Researcher: The target is an EF-hand domain-containing protein from Rhynchospora, or possibly one domain of it.

Target sequence: MSVELLDGTTILGFIEDEVAFNTLIDARFASLDSDSDGKLTYTEMEKELMSLRVLGSYFGAMDESSLSHDEAAQLYQGLFKQFDKDGDGMVNLEEFKMEMKEVMLAVAHGLGFVPVQMVVEEGSFLKRAVERELNIQFAGFSV

Starting minibinder sequence: PPYPSFPFPGGEAAFLFIVAFIRALRREIRELEEEKGEGDEEREERKRRLFERLRELARRMAIRPQ

This is the structural model for those sequences.
């Protein structure tokens, strides 16, 4: 982990850099696509979301056992539908990129233009975005 | 005093999926509002539940460590 200074423009620059953005997203998609068929099933996405404890960590002081089975399934299905934009029951790389870009735009708008210092994880998109920004800044001032 | 960390447990990956959940909830509510045929009791109850989930999540995300 490291302490970094960043704002929404750090994230916007990363998203607009297609090489940097695609490199990250291709890696994330490949890690989720367990059978390497170029498509994510509901089961593959549900498994990842459960391993991250998304519902338990962010929907109150409760784990997924406090939701009925049907309620949890409806929430996961709703999320999958957000990624599966053409409704074919699978999420391909293009659909995954489109939704993740929108998610990162939402984070950028939430940060705004006032720089903040925060602890960021190694290998995270925030860390990569900061490193990219610094490399461009220093490349512009070197030599 | 330590610097603020990203405000949500589970790290950055979980946070990104939570933002995606918010987007999904807003879309579902919008779709339910755009349907013609009003008055389906189950549709209205589903919409109320979705609003409850969205409100709770938005409340947790509105408080940021300084």
């Amino acid at each position: 982990m490291s302490v970094e200074l960043l704002d929404g423009t750090t994230i916007l620059g990363f998203i607009e850099d297609e090489v940097a953005f695609n490199t990250l997203i291709d890696a994330r998609f490949a890690s989720l696509d367990s059978d390497s068929d170029g498509k994510l099933t509901y089961t593959e996405m549900e498994k990842e979301l459960m391993s991250l404890r998304v519902l338990g960590s962010y929907f109150g002081a409760m784990d997924e056992s406090s939701l009925s089975h049907d309620e949890a399934a409806q929430l996961y299905q709703g999320l999958f539908k957000q990624f599966d934009k053409d409704g074919d029951g699978m999420v391909n790389l293009e659909e995954f990129k489109m939704e993740m870009k929108e998610v990162m735009l939402a984070v950028a708008h939430g940060l705004g233009f006032v720089p903040v210092q925060m602890v960021v994880e190694e290998g995270s998109f925030l860390k990569r975005a900061v490193e990219r920004e610094l490399n461009i800044q220093f490349a512009g001032f070197s030599v | 005093p330590p610097y603020p960390s990203f405000p949500f447990p589970g790290g950055e990956a979980a946070f990104l999926f939570i933002v995606a959940f918010i987007r999904a909830l807003r879309r579902e509510i919008r779709e339910l509002e755009e349907e013609k045929g009003e008055g389906d009791e189950e549709r209205e109850e589903r919409k109320r539940r979705l609003f409850e989930r969205l409100r709770e999540l938005a409340r947790r995300m509105a408080i940021r460590p300084q």

Modeller: All structures and outcomes here are computed rather than measured, with each effect resting on how a structure prediction model rates the interface.

Researcher: The first trial changes the binder from P to R at position 4, in a loop, and A to E at position 13, in helix 1. The starting design has no reliable placement, so their contacts are unknown. What happens?

Modeller: Predicted affinity rises, and both substitutions are kept. Binder R4 forms a backbone-to-backbone hydrogen bond with target Q117, and binder E13 a salt bridge with target R28. Unlike proline, arginine has a backbone NH to offer a strand, so either change could be helping.

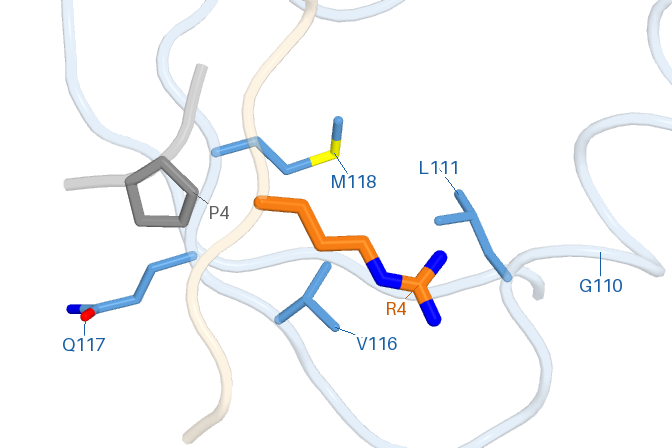
P to R at position 4 near target L111, V116 and Q117, with the old side chain gray, the new one orange and target residues blue. Dashes in these pictures mark polar contacts in a single prediction; only those that persist from model to model count as bonds in the text.

Researcher: What about F to I at position 17? This helix 1 residue rests against target L49, L52, V54 and F83.

Modeller: Predicted affinity is lower than for the best design so far, and the binder's placement becomes uncertain. Isoleucine is hydrophobic too, but probably too short to span this patch. F17 stays.

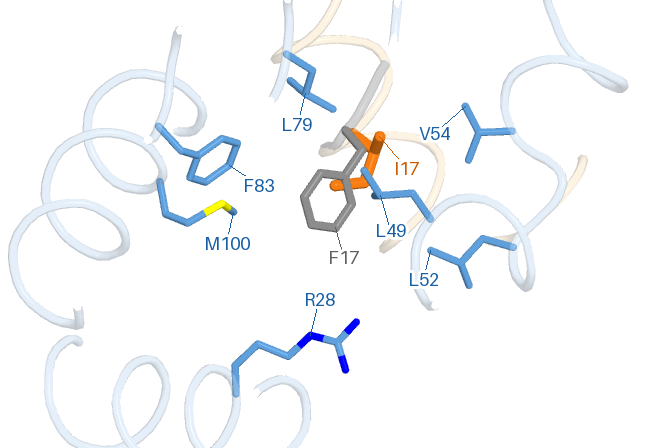
F to I at position 17, with target L49, L52, V54 and F83.

Researcher: Next come P to Y at position 1 and F to W at position 15. The proline touches target Q117, and the phenylalanine, in helix 1, touches target V107.

Modeller: Predicted affinity is about the same, so neither is kept. Binder Y1 meets target L5 and P115, while binder W15 adds target L126. Contacts with target V54, S57 and F59 disappear elsewhere, perhaps offsetting the gains.

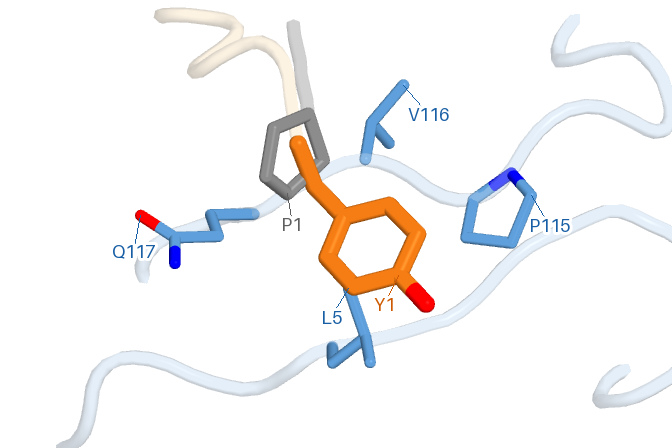
P to Y at position 1, with target L5, P115 and Q117.

Researcher: And F to E at position 21 with R to E at position 23, both in helix 1? Binder F21 contacts target V54, L55, L75, Y76 and L79. Binder R23 forms a salt bridge with target E99 and touches target E102 and V103.

Modeller: This is a far poorer predicted binder, with no dependable pose, and it is dropped. One substitution would bury a charge among hydrophobic residues, and the other would put an acid beside acids. Either could explain the loss.

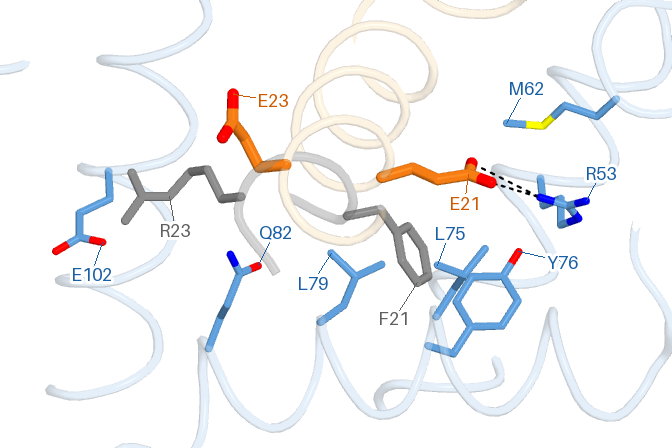
F to E at position 21 and R to E at position 23, with target L75, Y76, L79 and E102.

Researcher: Take A to L at position 14, E to M at position 56 and R to E at position 60. Binder A14 touches target V54. In helix 2, binder E56 touches target F59, and binder R60 lies against target Y58 and M62, hydrogen bonding to the backbone of target S57 and Y58.

Modeller: Predicted affinity falls, the pose is unresolved, and all are discarded. Glutamate cannot donate arginine's hydrogen bonds, and leucine may crowd target V54, but the effects cannot be separated.

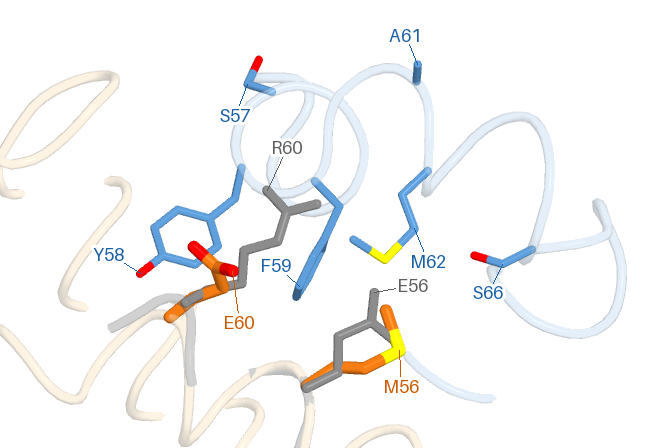
R to E at position 60 and E to M at position 56, with target S57, Y58, F59 and M62.

Researcher: What of F to E at position 8, E to D at position 31 and R to G at position 59? Binder R59 grazes target M62, and the other two make no lasting contact.

Modeller: Predicted affinity is essentially unchanged. None of the new residues engages the target, which probably explains why. They are not kept.

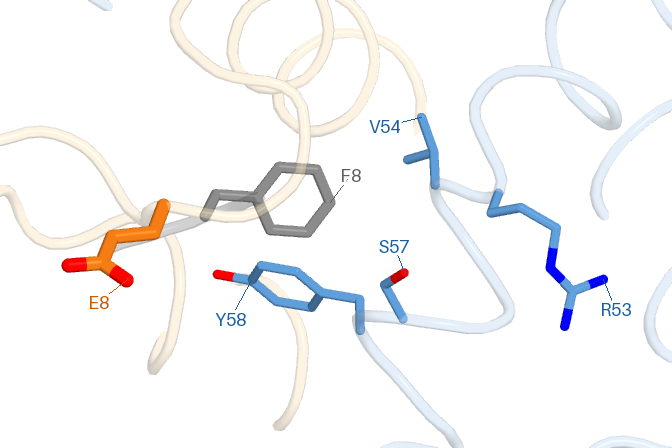
F to E at position 8, with target V54, S57 and Y58.

Researcher: Now R to I at position 53, in helix 2. The arginine touches target F59, hydrogen bonds to the backbone of target S66 and forms a salt bridge with target E71.

Modeller: Predicted affinity is higher, making this the best design so far. Binder I53 sits against target L67. Elsewhere, binder L25 reaches target L75 and binder E12 gains a backbone hydrogen bond to target E121, though binder R60 loses its bond to target S57. Hydrophobic packing here seems worth more than an exposed salt bridge, which competes with water.

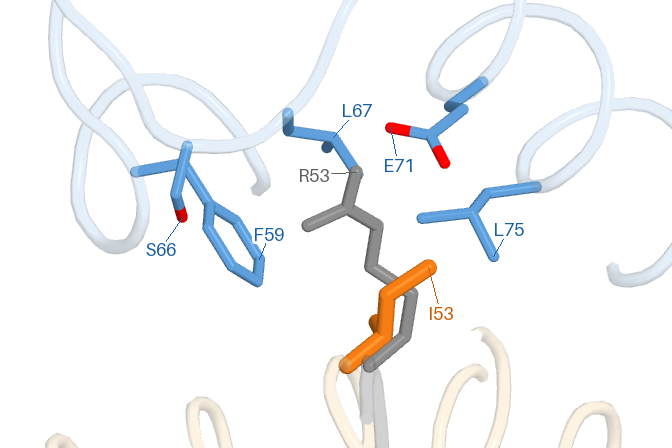
R to I at position 53, with target F59, S66, L67 and E71.

Researcher: How about S to F at position 5 and P to L at position 7? Neither loop residue touches the target consistently.

Modeller: Predicted affinity holds level, so both are left behind. Binder F5 lies on target V3, Q117 and V119, and binder L7 on target V119. The loop gains other contacts too, but binder E12 loses its bond to target E121. More contact need not mean a better prediction.

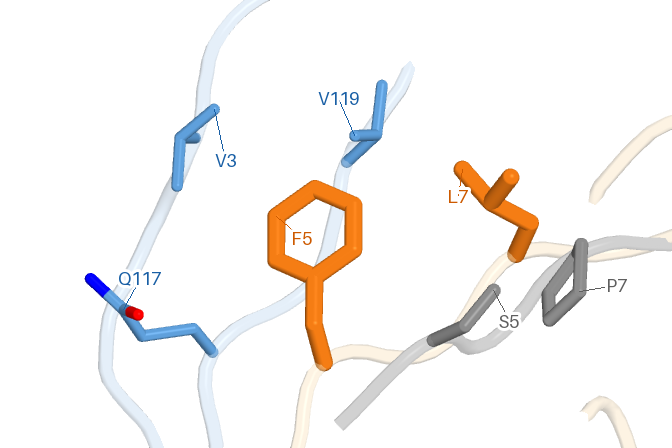
S to F at position 5 and P to L at position 7, with target V3, Q117 and V119.

Researcher: Consider L to G at position 16 and L to I at position 25, in helix 1. Binder L16 nestles among target M100, V103, M104 and F125, and binder L25 touches target L75.

Modeller: Predicted affinity falls sharply, with no trustworthy pose, so both leucines stay. Glycine would empty a hydrophobic site and loosen the helix. That makes it the likelier cause, though the isoleucine may contribute.

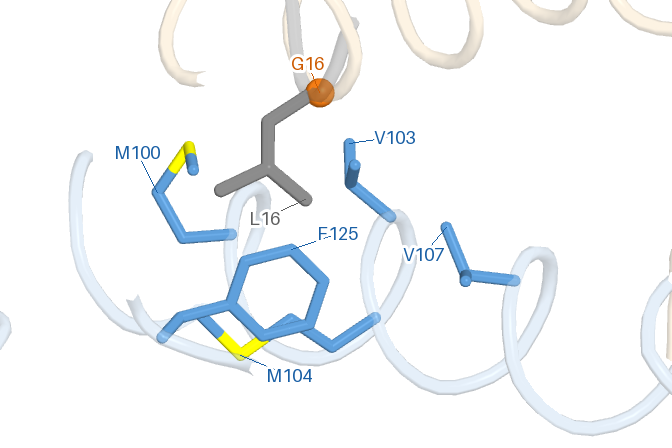
L to G at position 16, laid onto the earlier design's pose, with target M100, V103, M104 and F125.

Researcher: And E to Q at position 52, a helix 2 residue with no regular target contact?

Modeller: Predicted affinity hardly moves. The glutamine also stays clear of the target, so this charge seems unimportant to the interface. E52 remains.

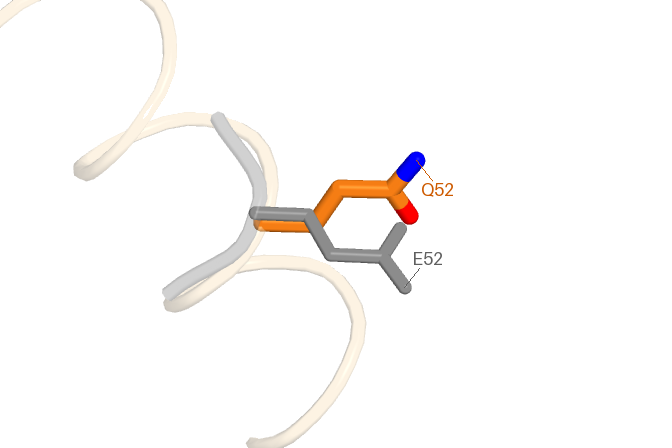
E to Q at position 52, with no target residue close enough to be drawn.

Researcher: What follows from E to M at position 28, A to L at position 58 and R to P at position 64? They lie in helix 1, helix 2 and a loop, and none holds a contact with the target.

Modeller: The result is a better predicted binder, and all three carry forward. Binder M28 only brushes target Q74 and G78, binder P64 brushes target G110, and binder L58 has no consistent partner. However, binder I63 now settles against target G110, L111 and M118. Proline may stiffen that loop usefully, but no substitution can be credited alone.

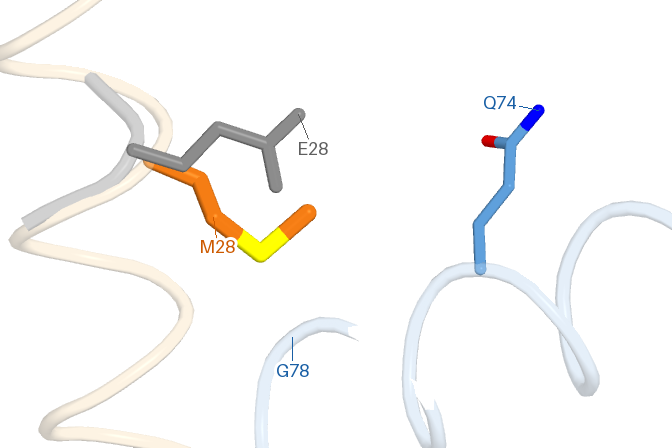
E to M at position 28, with target Q74 and G78.

Researcher: What does F to W at position 15 do by itself? The phenylalanine still touches target V107.

Modeller: Predicted affinity matches that of the best design so far. Binder W15 reaches target V107, F125 and L126, while binder F17 loses target L32. The larger ring appears to fit without benefit, so F15 stays.

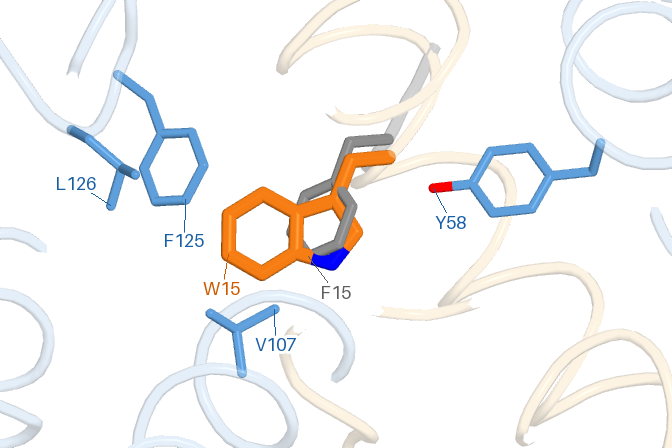
F to W at position 15, with target V107, F125 and L126.

Researcher: Next is A to E at position 14, where the alanine faces target V54.

Modeller: Predicted affinity is lower, and the alanine is retained. Binder E14 still touches target V54, but binder P1 loses target Q117 and binder P9 loses target S57. A larger, charged group beside valine may shift the binder. Leucine here was also part of a poorer variant, consistent with limited room.

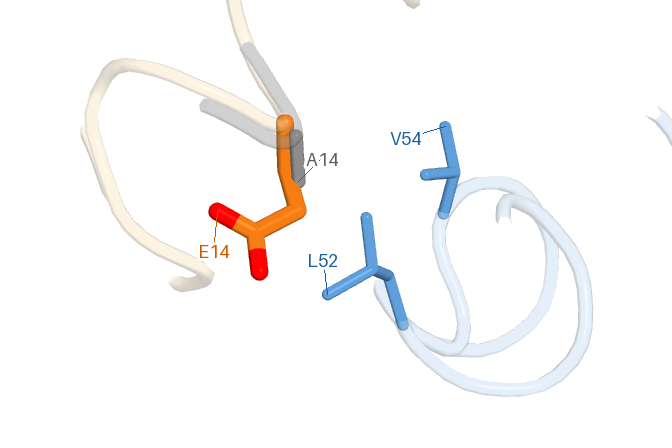
A to E at position 14, with target L52 and V54.

Researcher: Then G to A at position 10, A to Q at position 24 and E to M at position 31? Their contacts are faint: binder G10 with target S57, binder A24 with target G78, L79 and Q82, and binder E31 with target K81.

Modeller: Predicted affinity is much lower and the binder has no clear placement, so none is kept. Faint contacts explain little of this. Glycine may permit a turn before helix 1, or glutamine may be too large for position 24.

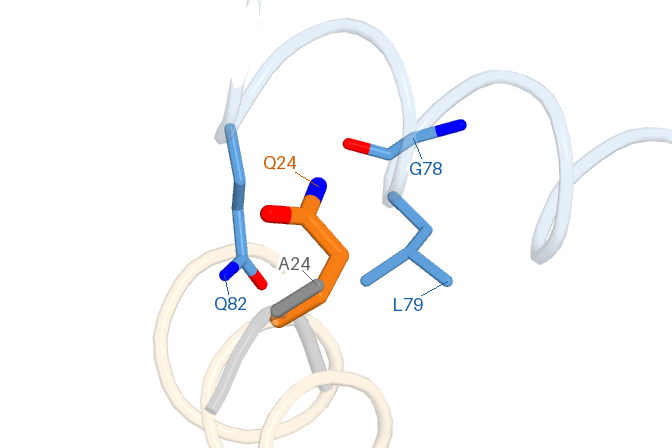
A to Q at position 24, with target G78, L79 and Q82.

Researcher: What about L to N at position 16, where the leucine meets target M100, V103, M104 and F125?

Modeller: Predicted affinity falls, so L16 stays. The asparagine keeps only target F125, and the binder's loops lose contact with target M118 and A106. As the glycine variant suggested, this site seems to need hydrophobic bulk.

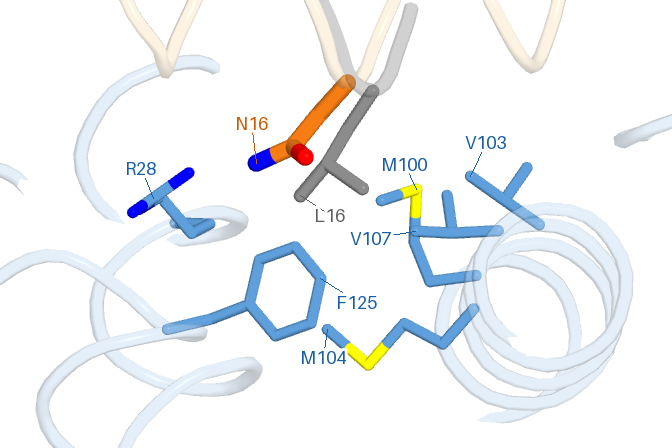
L to N at position 16, with target M100, V103, M104 and F125.

Researcher: Now Y to F at position 3, R to N at position 46 and P to Q at position 64. Binder Y3 lies on target V3, Q117 and V119, binder R46 has no lasting partner, and binder P64 skims target G110.

Modeller: There is no real change in predicted affinity, and the set is passed over. Binder F3 keeps the same partners, binder N46 hydrogen bonds to target Q74, and binder Q64 makes no stable contact. Binder I63 loses target G110, while binder P7 gains a backbone bond to target Y58. Gains and losses may balance.

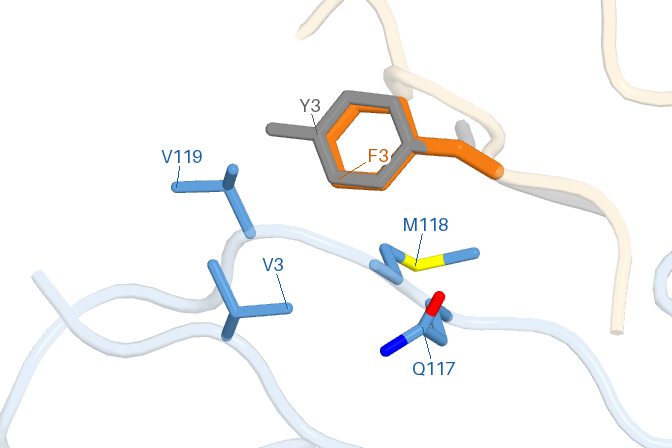
Y to F at position 3, with target V3, Q117 and V119.

Researcher: Suppose Y to F at position 3 comes with E to V at position 12 and A to Q at position 24. Binder Y3 and A24 sit as before. Binder E12 touches target S124 and L126, hydrogen bonding to the former and the latter's backbone, close to the similarly charged target E121.

Modeller: That gives a far poorer predicted binder with no credible pose, and it is dropped. Phenylalanine was tolerated before, so suspicion falls on the others. Valine cannot make glutamate's side-chain hydrogen bonds, and glutamine at position 24 recurs from another large loss, though it is never tested alone.

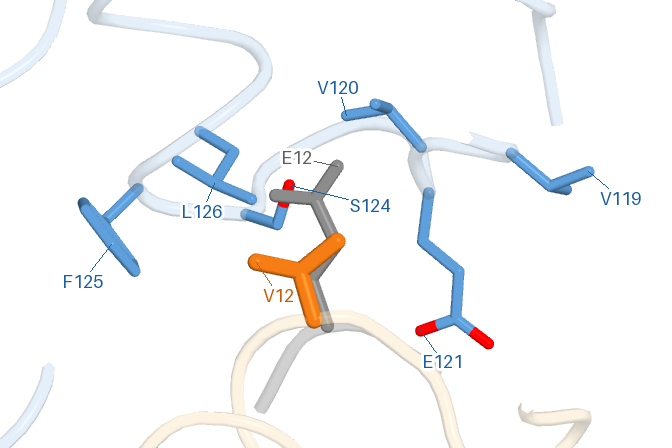
E to V at position 12, with target E121, S124 and L126.

Researcher: What about S to F at position 5, F to M at position 21 and E to K at position 56? Binder S5 grazes target V119, binder F21 contacts target V54, L55, L75, Y76 and L79, and binder E56 touches target F59.

Modeller: Predicted affinity rises, and this becomes the best design so far. Binder M21 keeps those partners except target V54, and binder F5 only grazes target V119. Binder K56 retains target F59 and hydrogen bonds to target S65, while binder M61 gains target Y58. Flexible methionine preserves the hydrophobic character that glutamate lacked, and lysine may suit an acidic target loop, but their shares are unknown.

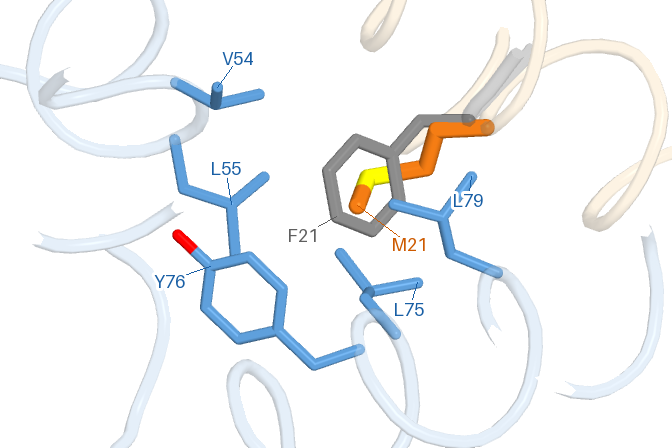
F to M at position 21, with target V54, L55, L75, Y76 and L79.

Researcher: And P to F at position 7, where the proline has no persistent target contact?

Modeller: Predicted affinity is lower, so P7 stays. The phenylalanine finds no partner. Binder Y3 and F5 gain contacts, but binder P1 loses target L5 and Q117, and binder P2 loses its backbone bond to target Q117. The ring may rearrange the loop. Leucine was tolerated earlier, so proline itself does not seem essential.

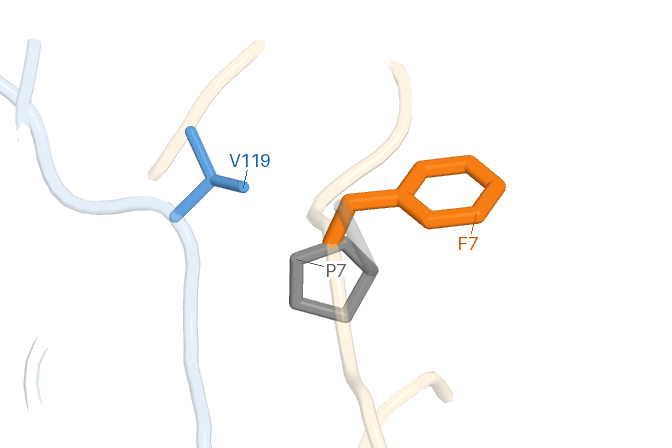
P to F at position 7, with target V119.

Researcher: Which design comes out best overall?

Modeller: The one completed by F5, M21 and K56, which also carries R4, E13, M28, I53, L58 and P64. It is a far better predicted binder than the start, with a confidently modelled interface.

Final sequence: PPYRFFPFPGGEEAFLFIVAMIRALRRMIRELEEEKGEGDEEREERKRRLFEILRKLLRRMAIPPQ

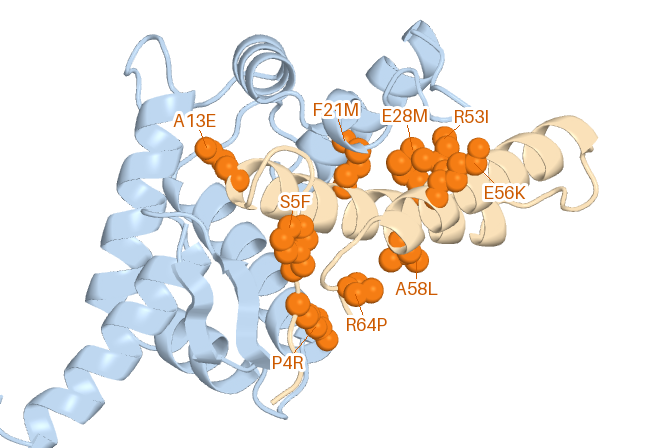
The whole final complex, with the target pale blue, the binder pale orange and side chains that differ from the start as orange spheres.

Researcher: What does this target want from a binder?

Modeller: The predictions favor a hydrophobic face on helix 1. That means leucine at position 16 against target M100, V103, M104 and F125, phenylalanine at 17 against target L49, V54 and F83, and methionine or phenylalanine at 21 against target L55, L75, Y76 and L79. Position 15 accepts either large aromatic tried. Alanine is favored at 14 and probably at 24.

Polar contacts border that face: binder E12 with target S124, binder E13 with target R28, and binder R23 with target E99. On helix 2, the predictions favor isoleucine at 53 against target L67 and L75, and the best design has lysine at 56 and arginine at 60 bonding to the target loop spanning Y58 to S65. Binder positions 2 and 4 pair their backbone with target Q117, and binder I63 covers target L111 and M118. Several of these preferences rest on grouped substitutions or modelled contacts alone.

The predictions argue against shrinking the hydrophobic anchors or making them polar, putting acids at binder positions 14, 21 or 23, and adding bulk that disturbs the N-terminal loop's backbone pairing.